Researcher: The target is a DUF3077 domain-containing protein from Xanthomonas.

Target sequence: MFFRRLSESRGAEATNGLHWSDLPMQFSLALKCAHIDHCLVGLHGVLEVLHASAAAREGGQPGLSGDLTDRLLYASRALAESGKESLYALQERIAATS

Starting binder sequence: SDEEELVLVLEIALEVQEVIVDTHIAVRHRLRAGADGPDSDAAQRAEARAIVDEGIARAERRLRRLFREKGVSEERLEAAIEKVRSLIRFAFS

Predicted structure:
């Protein structure tokens, strides 16, 4: 199940047991994969914080300030953009070698 | 190959995360625009739910396109879409 892999890839290993350092690929490709993974880990962390803030407000407690919420959303957008840029470069590299 | 499978997993994860981030931003902007309006939490939640539903639809369209381009079976595609719906709804619950 690919979403099981996504949720479990937060650590060092995916569902299929692969780790970035275990893959037979060029170092520059491995660095791009690692960068994307770091972006996803960061995104997951920020989204967990935003979820906790929303849950607190549903329970009648104050969540994060509006200003901090905005800053976290800007950070999330930057992480997503950075990961997408590395993904596009990775896809171009693979297409060029096929 | 393991490399091709890894790249596909990363591509799916980034597409889903991009939708989740965009949906968070849209919900935040909508709630800020209505902050000094009526105190009806139900109306604001209904609007937020509509934004989330559109995000799910966008993620579904992107995954359907990606999976069909890659030749992934319809069975796997539908399982993936259900997982994405669950993840997005959980993120906004």

Modeller: All the structures and binding outcomes we discuss are computed predictions rather than measurements.

Researcher: Is H to Y at binder position 24 harmful or helpful to the complex?

Modeller: Harmful, by prediction, so the starting design remains the parent sequence. H24, in the binder's first helix, rests against target L47 and L73. The tyrosine variant cannot be placed reliably on the target, perhaps because the larger ring does not fit there.

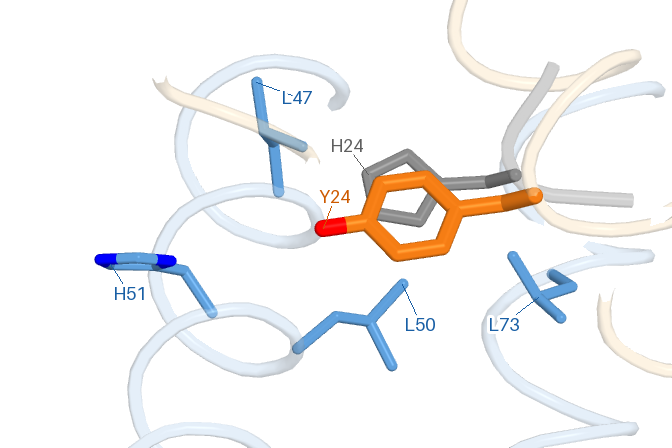
H to Y at position 24, with the old side chain gray, the new one orange and target L47, L50, H51 and L73 blue. In every panel, a dashed line is a polar contact in that particular model; some don't hold up in repeat predictions, and the text doesn't count them.

Researcher: True or false: V to L at position 21 would outperform the parent sequence.

Modeller: False, it is predicted to underperform. Binder V21 sits against target S76 and R77, and with leucine no dependable bound arrangement emerges. Both side chains are hydrophobic, so leucine's extra reach is the likely problem.

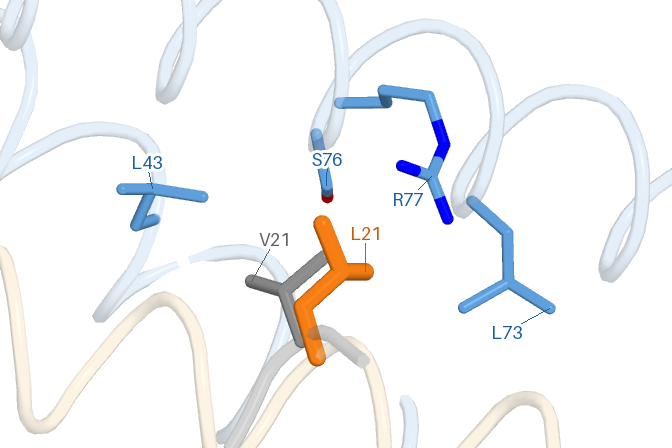
V to L at position 21, with target L43, L73, S76 and R77.

Researcher: Does R to D at position 28 leave the target bound more firmly?

Modeller: No, less firmly in the model. Binder R28 forms a salt bridge with target D70, hydrogen bonds to the backbone of G66, and lies against G66, T69 and L73. The variant's placement is uncertain, but aspartate cannot donate that hydrogen bond and would probably repel D70.

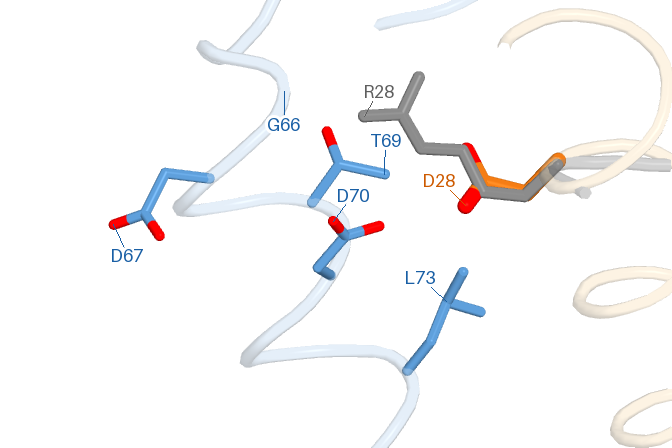
R to D at position 28, overlaid on the parent's pose, with target G66, D67, T69, D70 and L73.

Researcher: Does E to P at position 11 help or harm?

Modeller: It is predicted to harm. Binder E11 touches target L87 and hydrogen bonds to target Q91, while the variant has no trustworthy docked structure. Proline cannot replace that side-chain bond and, lacking a backbone NH, may also disrupt the first helix.

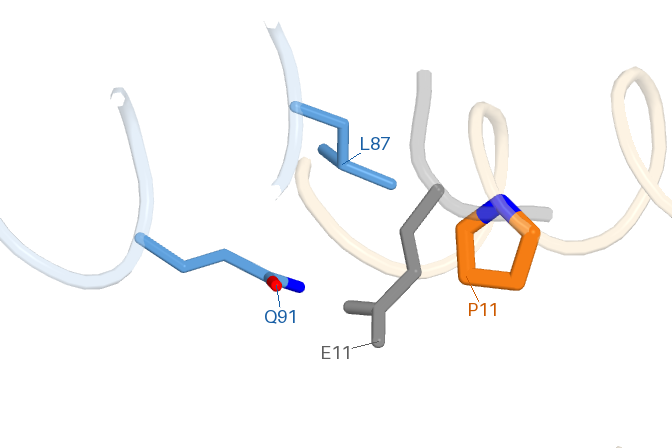
E to P at position 11, overlaid on the parent's pose, with target L87 and Q91.

Researcher: True or false: Q to F at position 17 would beat the parent sequence.

Modeller: True, it is predicted to bind better, and it becomes the parent sequence. Binder Q17 contacts target L40 and L43. Phenylalanine keeps both and also reaches H44 and L47. An aromatic ring plausibly suits this leucine-rich surface better than a polar amide does.

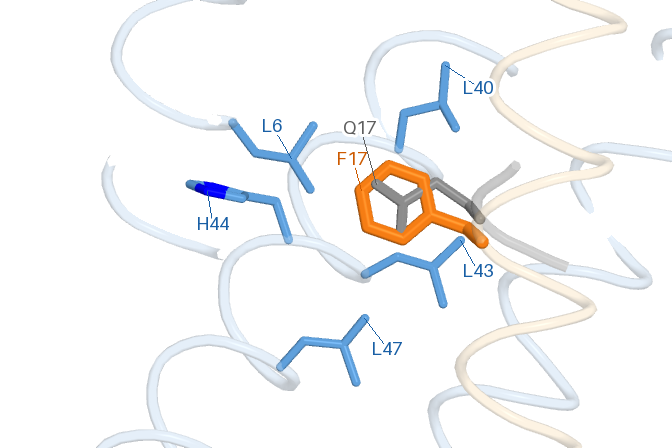
Q to F at position 17, with target L6, L40, L43, H44 and L47.

Researcher: With F17 in place, does H to Y at position 24 give a firmer hold?

Modeller: No, the predicted hold is far weaker. Binder H24 now touches only target L73, yet tyrosine again leaves the complex without a reliable structure. The swap at 17 does not seem to make room for a larger ring here.

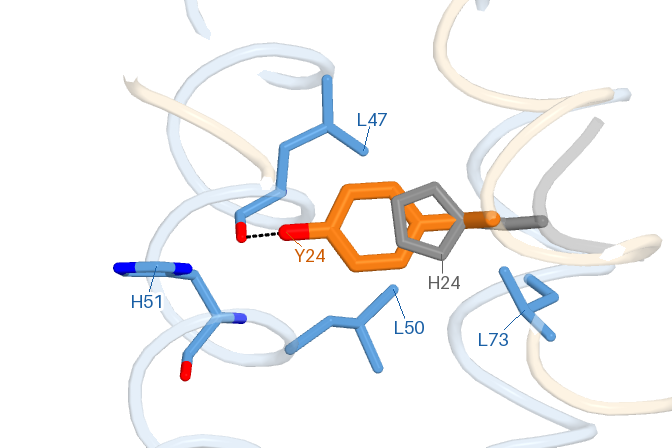
H to Y at position 24, with target L47, L50, H51 and L73.

Researcher: Is I to Q at position 25 helpful or harmful?

Modeller: Very harmful, according to the prediction. Binder I25 leans on target L73, and the glutamine variant finds no convincing way to dock. The likely cost is trading a hydrophobic partner for that leucine for a polar one.

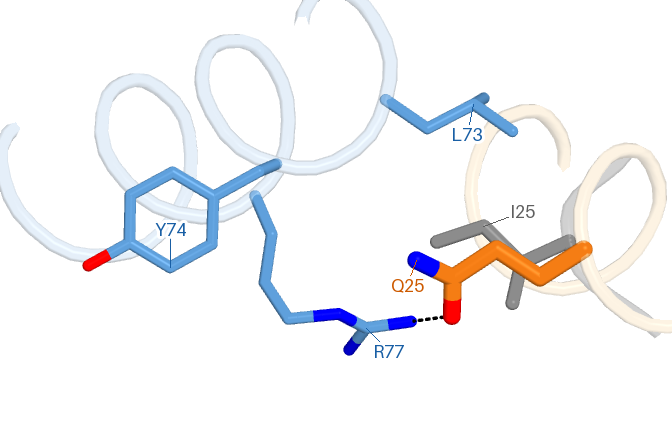
I to Q at position 25, with target L73, Y74 and R77.

Researcher: True or false: I to A at position 20 would outperform the parent sequence.

Modeller: True in the model, so A20 joins F17 in the parent sequence. Isoleucine and alanine both only graze target L47, but after the swap binder L87, in the third helix, settles against that residue. Trimming position 20 may let the third helix approach the target.

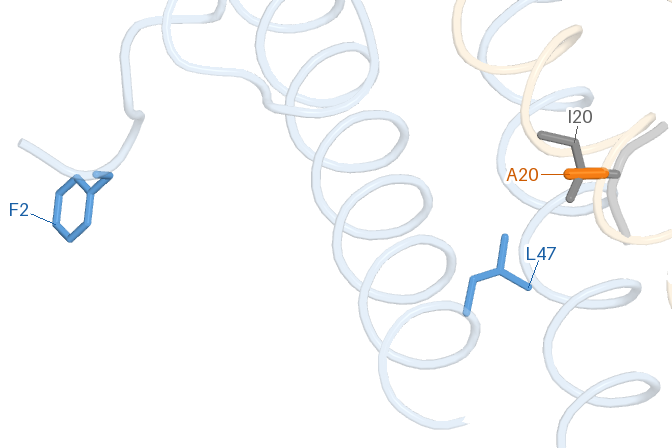
I to A at position 20, with target F2 and L47.

Researcher: I'm curious whether L to I at binder position 87 tightens binding.

Modeller: No, predicted binding is much looser. Binder L87 contacts target L47, whereas isoleucine keeps no stable contact with the target. Elsewhere, binder E3 meets target M25, binder L6 meets target W20, and the backbone of binder F90 hydrogen bonds to target H51, but these do not compensate. Isoleucine branches closer to the backbone, which may be the wrong shape for reaching L47.

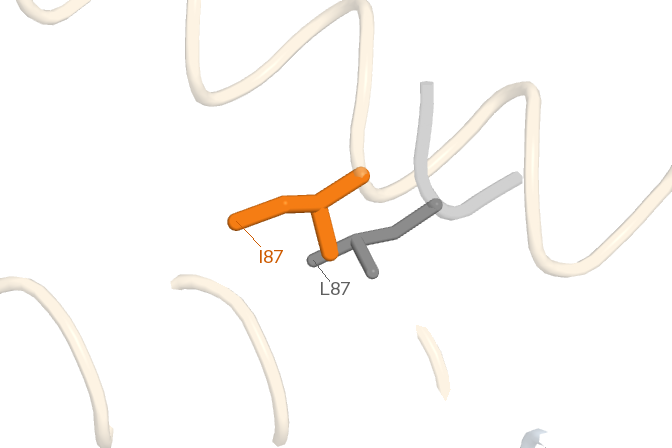
L to I at binder position 87, with the old binder overlaid on the new pose and no target residue near enough to draw.

Researcher: Would I to D at position 25 harm the complex or help it?

Modeller: It is expected to harm it greatly. In this parent, binder I25 lies against target L73 and R77. Aspartate forms a salt bridge with R77 but gives up that packing, which suggests that nonpolar contact matters more here than pairing charges.

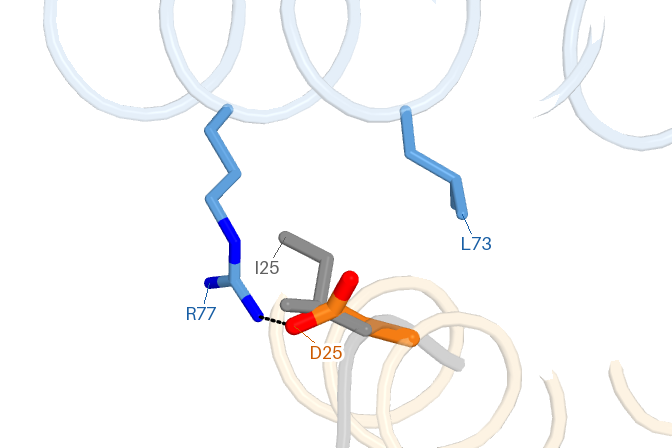
I to D at position 25, with target L73 and R77.

Researcher: True or false: L to T at binder position 87 would improve on the parent sequence.

Modeller: False, it is predicted to do far worse. Threonine only brushes target L47, where leucine makes full contact, probably because it is shorter and more polar. Binder D2 gains contact with target L23, and binder L6 with target W20 and L23, without rescuing the variant.

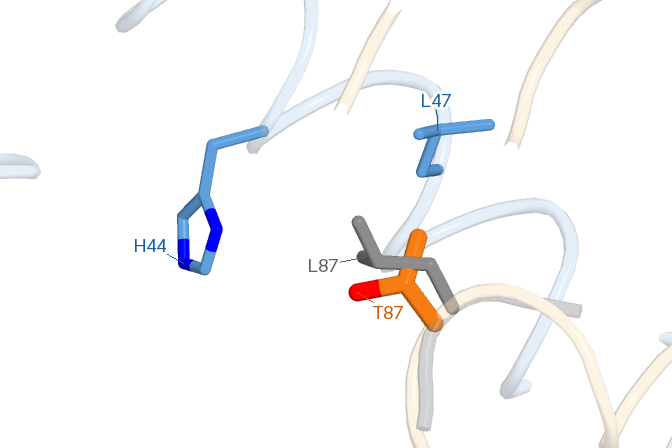
L to T at binder position 87, with target H44 and L47.

Researcher: Does F to R at binder position 90 leave the target held more firmly?

Modeller: Yes, more firmly by prediction, and R90 is carried forward with F17 and A20. Both side chains rest on target H51 from the third helix. The differences lie in the first helix: binder D2 gains target L23, binder E5 gains target A14, and binder L6 gains target H19 while losing C33. The local contact alone does not explain the improvement.

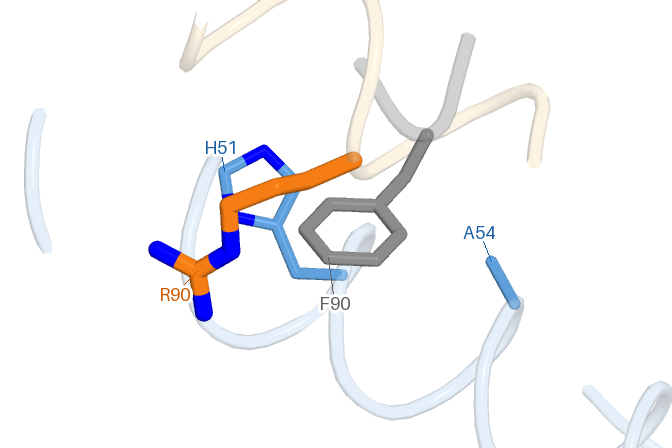
F to R at binder position 90, with target H51 and A54.

Researcher: Is L to R at binder position 87 helpful or harmful?

Modeller: Strongly harmful in the prediction. Binder L87 still sits against target L47, and the arginine variant cannot be positioned with confidence. A long, charged side chain is presumably a poor partner for that leucine.

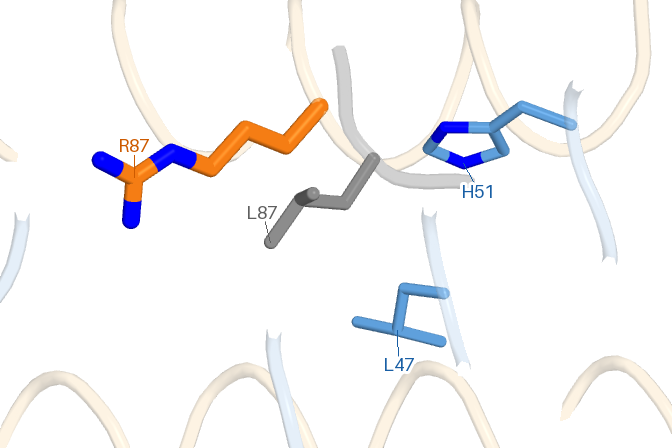
L to R at binder position 87, overlaid on the parent's pose, with target L47 and H51.

Researcher: True or false: with R90 present, L to I at binder position 87 would outperform the parent sequence.

Modeller: False, its computed binding is far worse. Isoleucine again loses the hold on target L47. Binder R28 picks up packing with target G66, but binder D2 loses target L18 and L23, and binder E5 loses target A14. Since leucine and isoleucine are isomers, shape appears to matter as well as hydrophobicity.

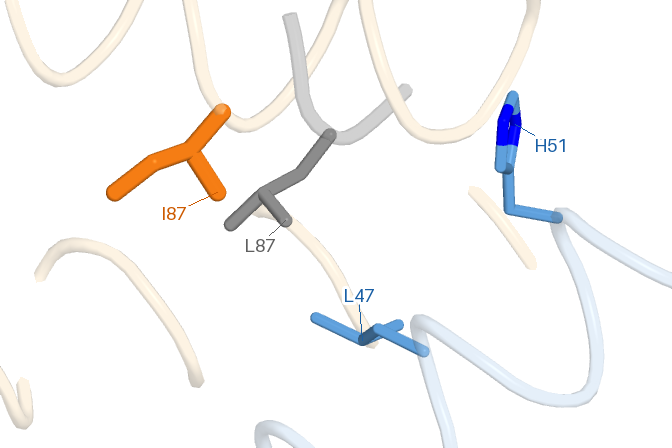
L to I at binder position 87, with target L47 and H51.

Researcher: Does V to L at position 21 strengthen binding in this parent sequence?

Modeller: No, it is modelled as much weaker. Binder V21 now nestles among target L73, S76 and R77, and leucine once more yields no reliable complex. That fits a site with room for only a compact side chain.

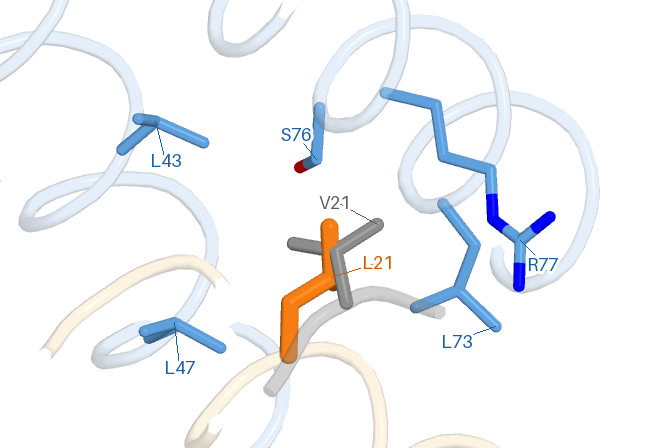
V to L at position 21, with target L43, L47, L73, S76 and R77.

Researcher: Does E to D at position 15 harm or help?

Modeller: It does great harm to predicted binding. Both residues form a salt bridge with target K84. Binder D2 and E5 lose their contacts with target L18, L23 and A14, while binder L6 gains target C33 and binder R28 gains packing with target G66. Aspartate is shorter and less favorable in helices, which may contribute, but the contacts do not clearly explain so large a drop.

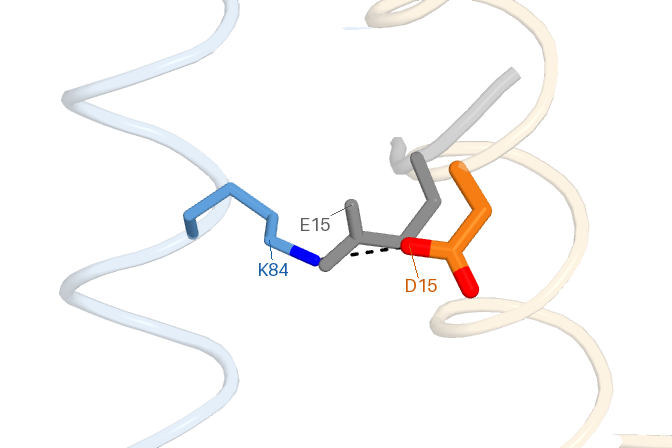
E to D at position 15, with target K84.

Researcher: True or false: I to T at position 25 would bind better than the parent sequence.

Modeller: False, it is expected to bind worse. Binder I25 now contacts target L73, Y74 and R77, while threonine only skims L73 and R77. Binder D2 and E5 again lose their contacts, though binder L6 gains target C33 and binder R28 gains packing with target G66 and L73. Threonine keeps isoleucine's branching but probably offers too little nonpolar surface.

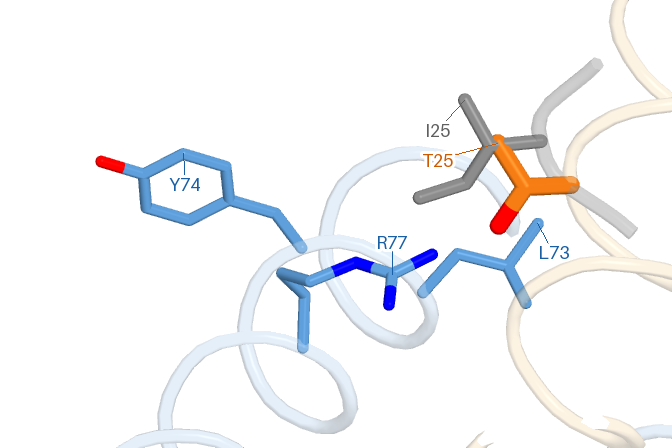
I to T at position 25, with target L73, Y74 and R77.

Researcher: With F17, A20 and R90 together, does H to Y at position 24 bind the target more firmly?

Modeller: No, far less firmly in the model. Binder H24 still touches target L73, and the tyrosine variant has no credible placement. Its failure in different parents points to a local cause, perhaps crowding.

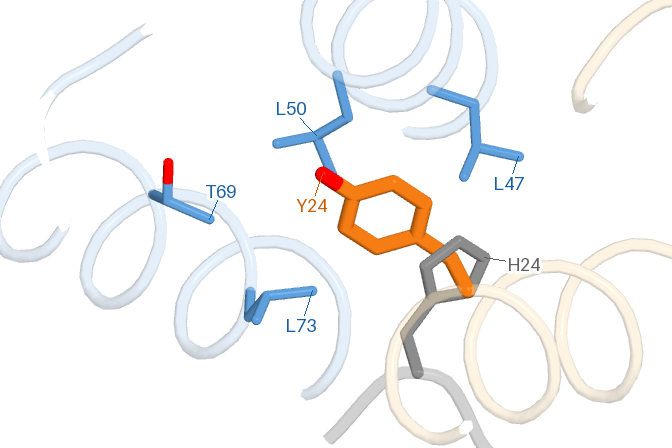
H to Y at position 24, with target L47, L50, T69 and L73.

Researcher: Which variant ranks best overall?

Modeller: The one combining Q to F at position 17, I to A at position 20 and F to R at position 90. It is predicted to bind far better than the start, and its interface is modelled with confidence.

Its sequence: SDEEELVLVLEIALEVFEVAVDTHIAVRHRLRAGADGPDSDAAQRAEARAIVDEGIARAERRLRRLFREKGVSEERLEAAIEKVRSLIRRAFS

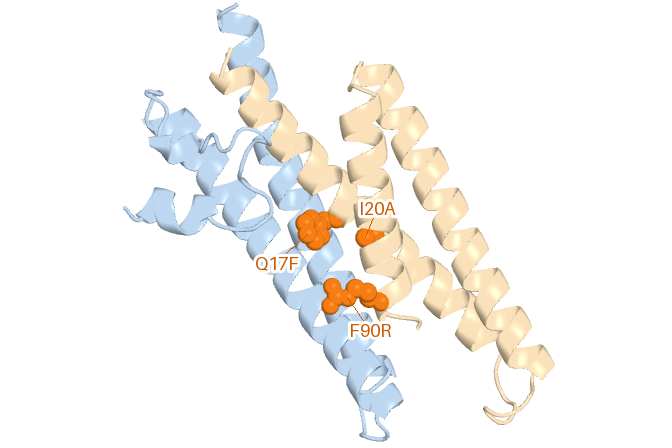
The whole final complex, with the target pale blue, the binder pale orange and the side chains that differ from the start as orange spheres.

Researcher: What does this target want from a binder?

Modeller: The predictions favor a long first helix with a largely hydrophobic face. Binder L6, V7, L10, A13 and L14 supply much of it, though no swap tests them. Further along, the preference is for aromatic F17 against target L40, L43, H44 and L47, a small residue at 20, compact V21, histidine over tyrosine at 24, and nonpolar I25 against target L73, Y74 and R77.

Polar contacts flank that face: binder E11 with target Q91, binder E15 and E18 with target K84, and binder R28 and R32 with target D70. On the third helix, the predictions favor leucine at 87 against target L47, and arginine over phenylalanine at 90 beside target H51.

They disfavor extra bulk at binder positions 21 and 24, polar residues at 25, proline at 11, aspartate at 15 or 28, and isoleucine, threonine or arginine at 87. Keeping a residue's charge or hydrophobicity is not enough to preserve predicted binding here, because length and branching appear to count too.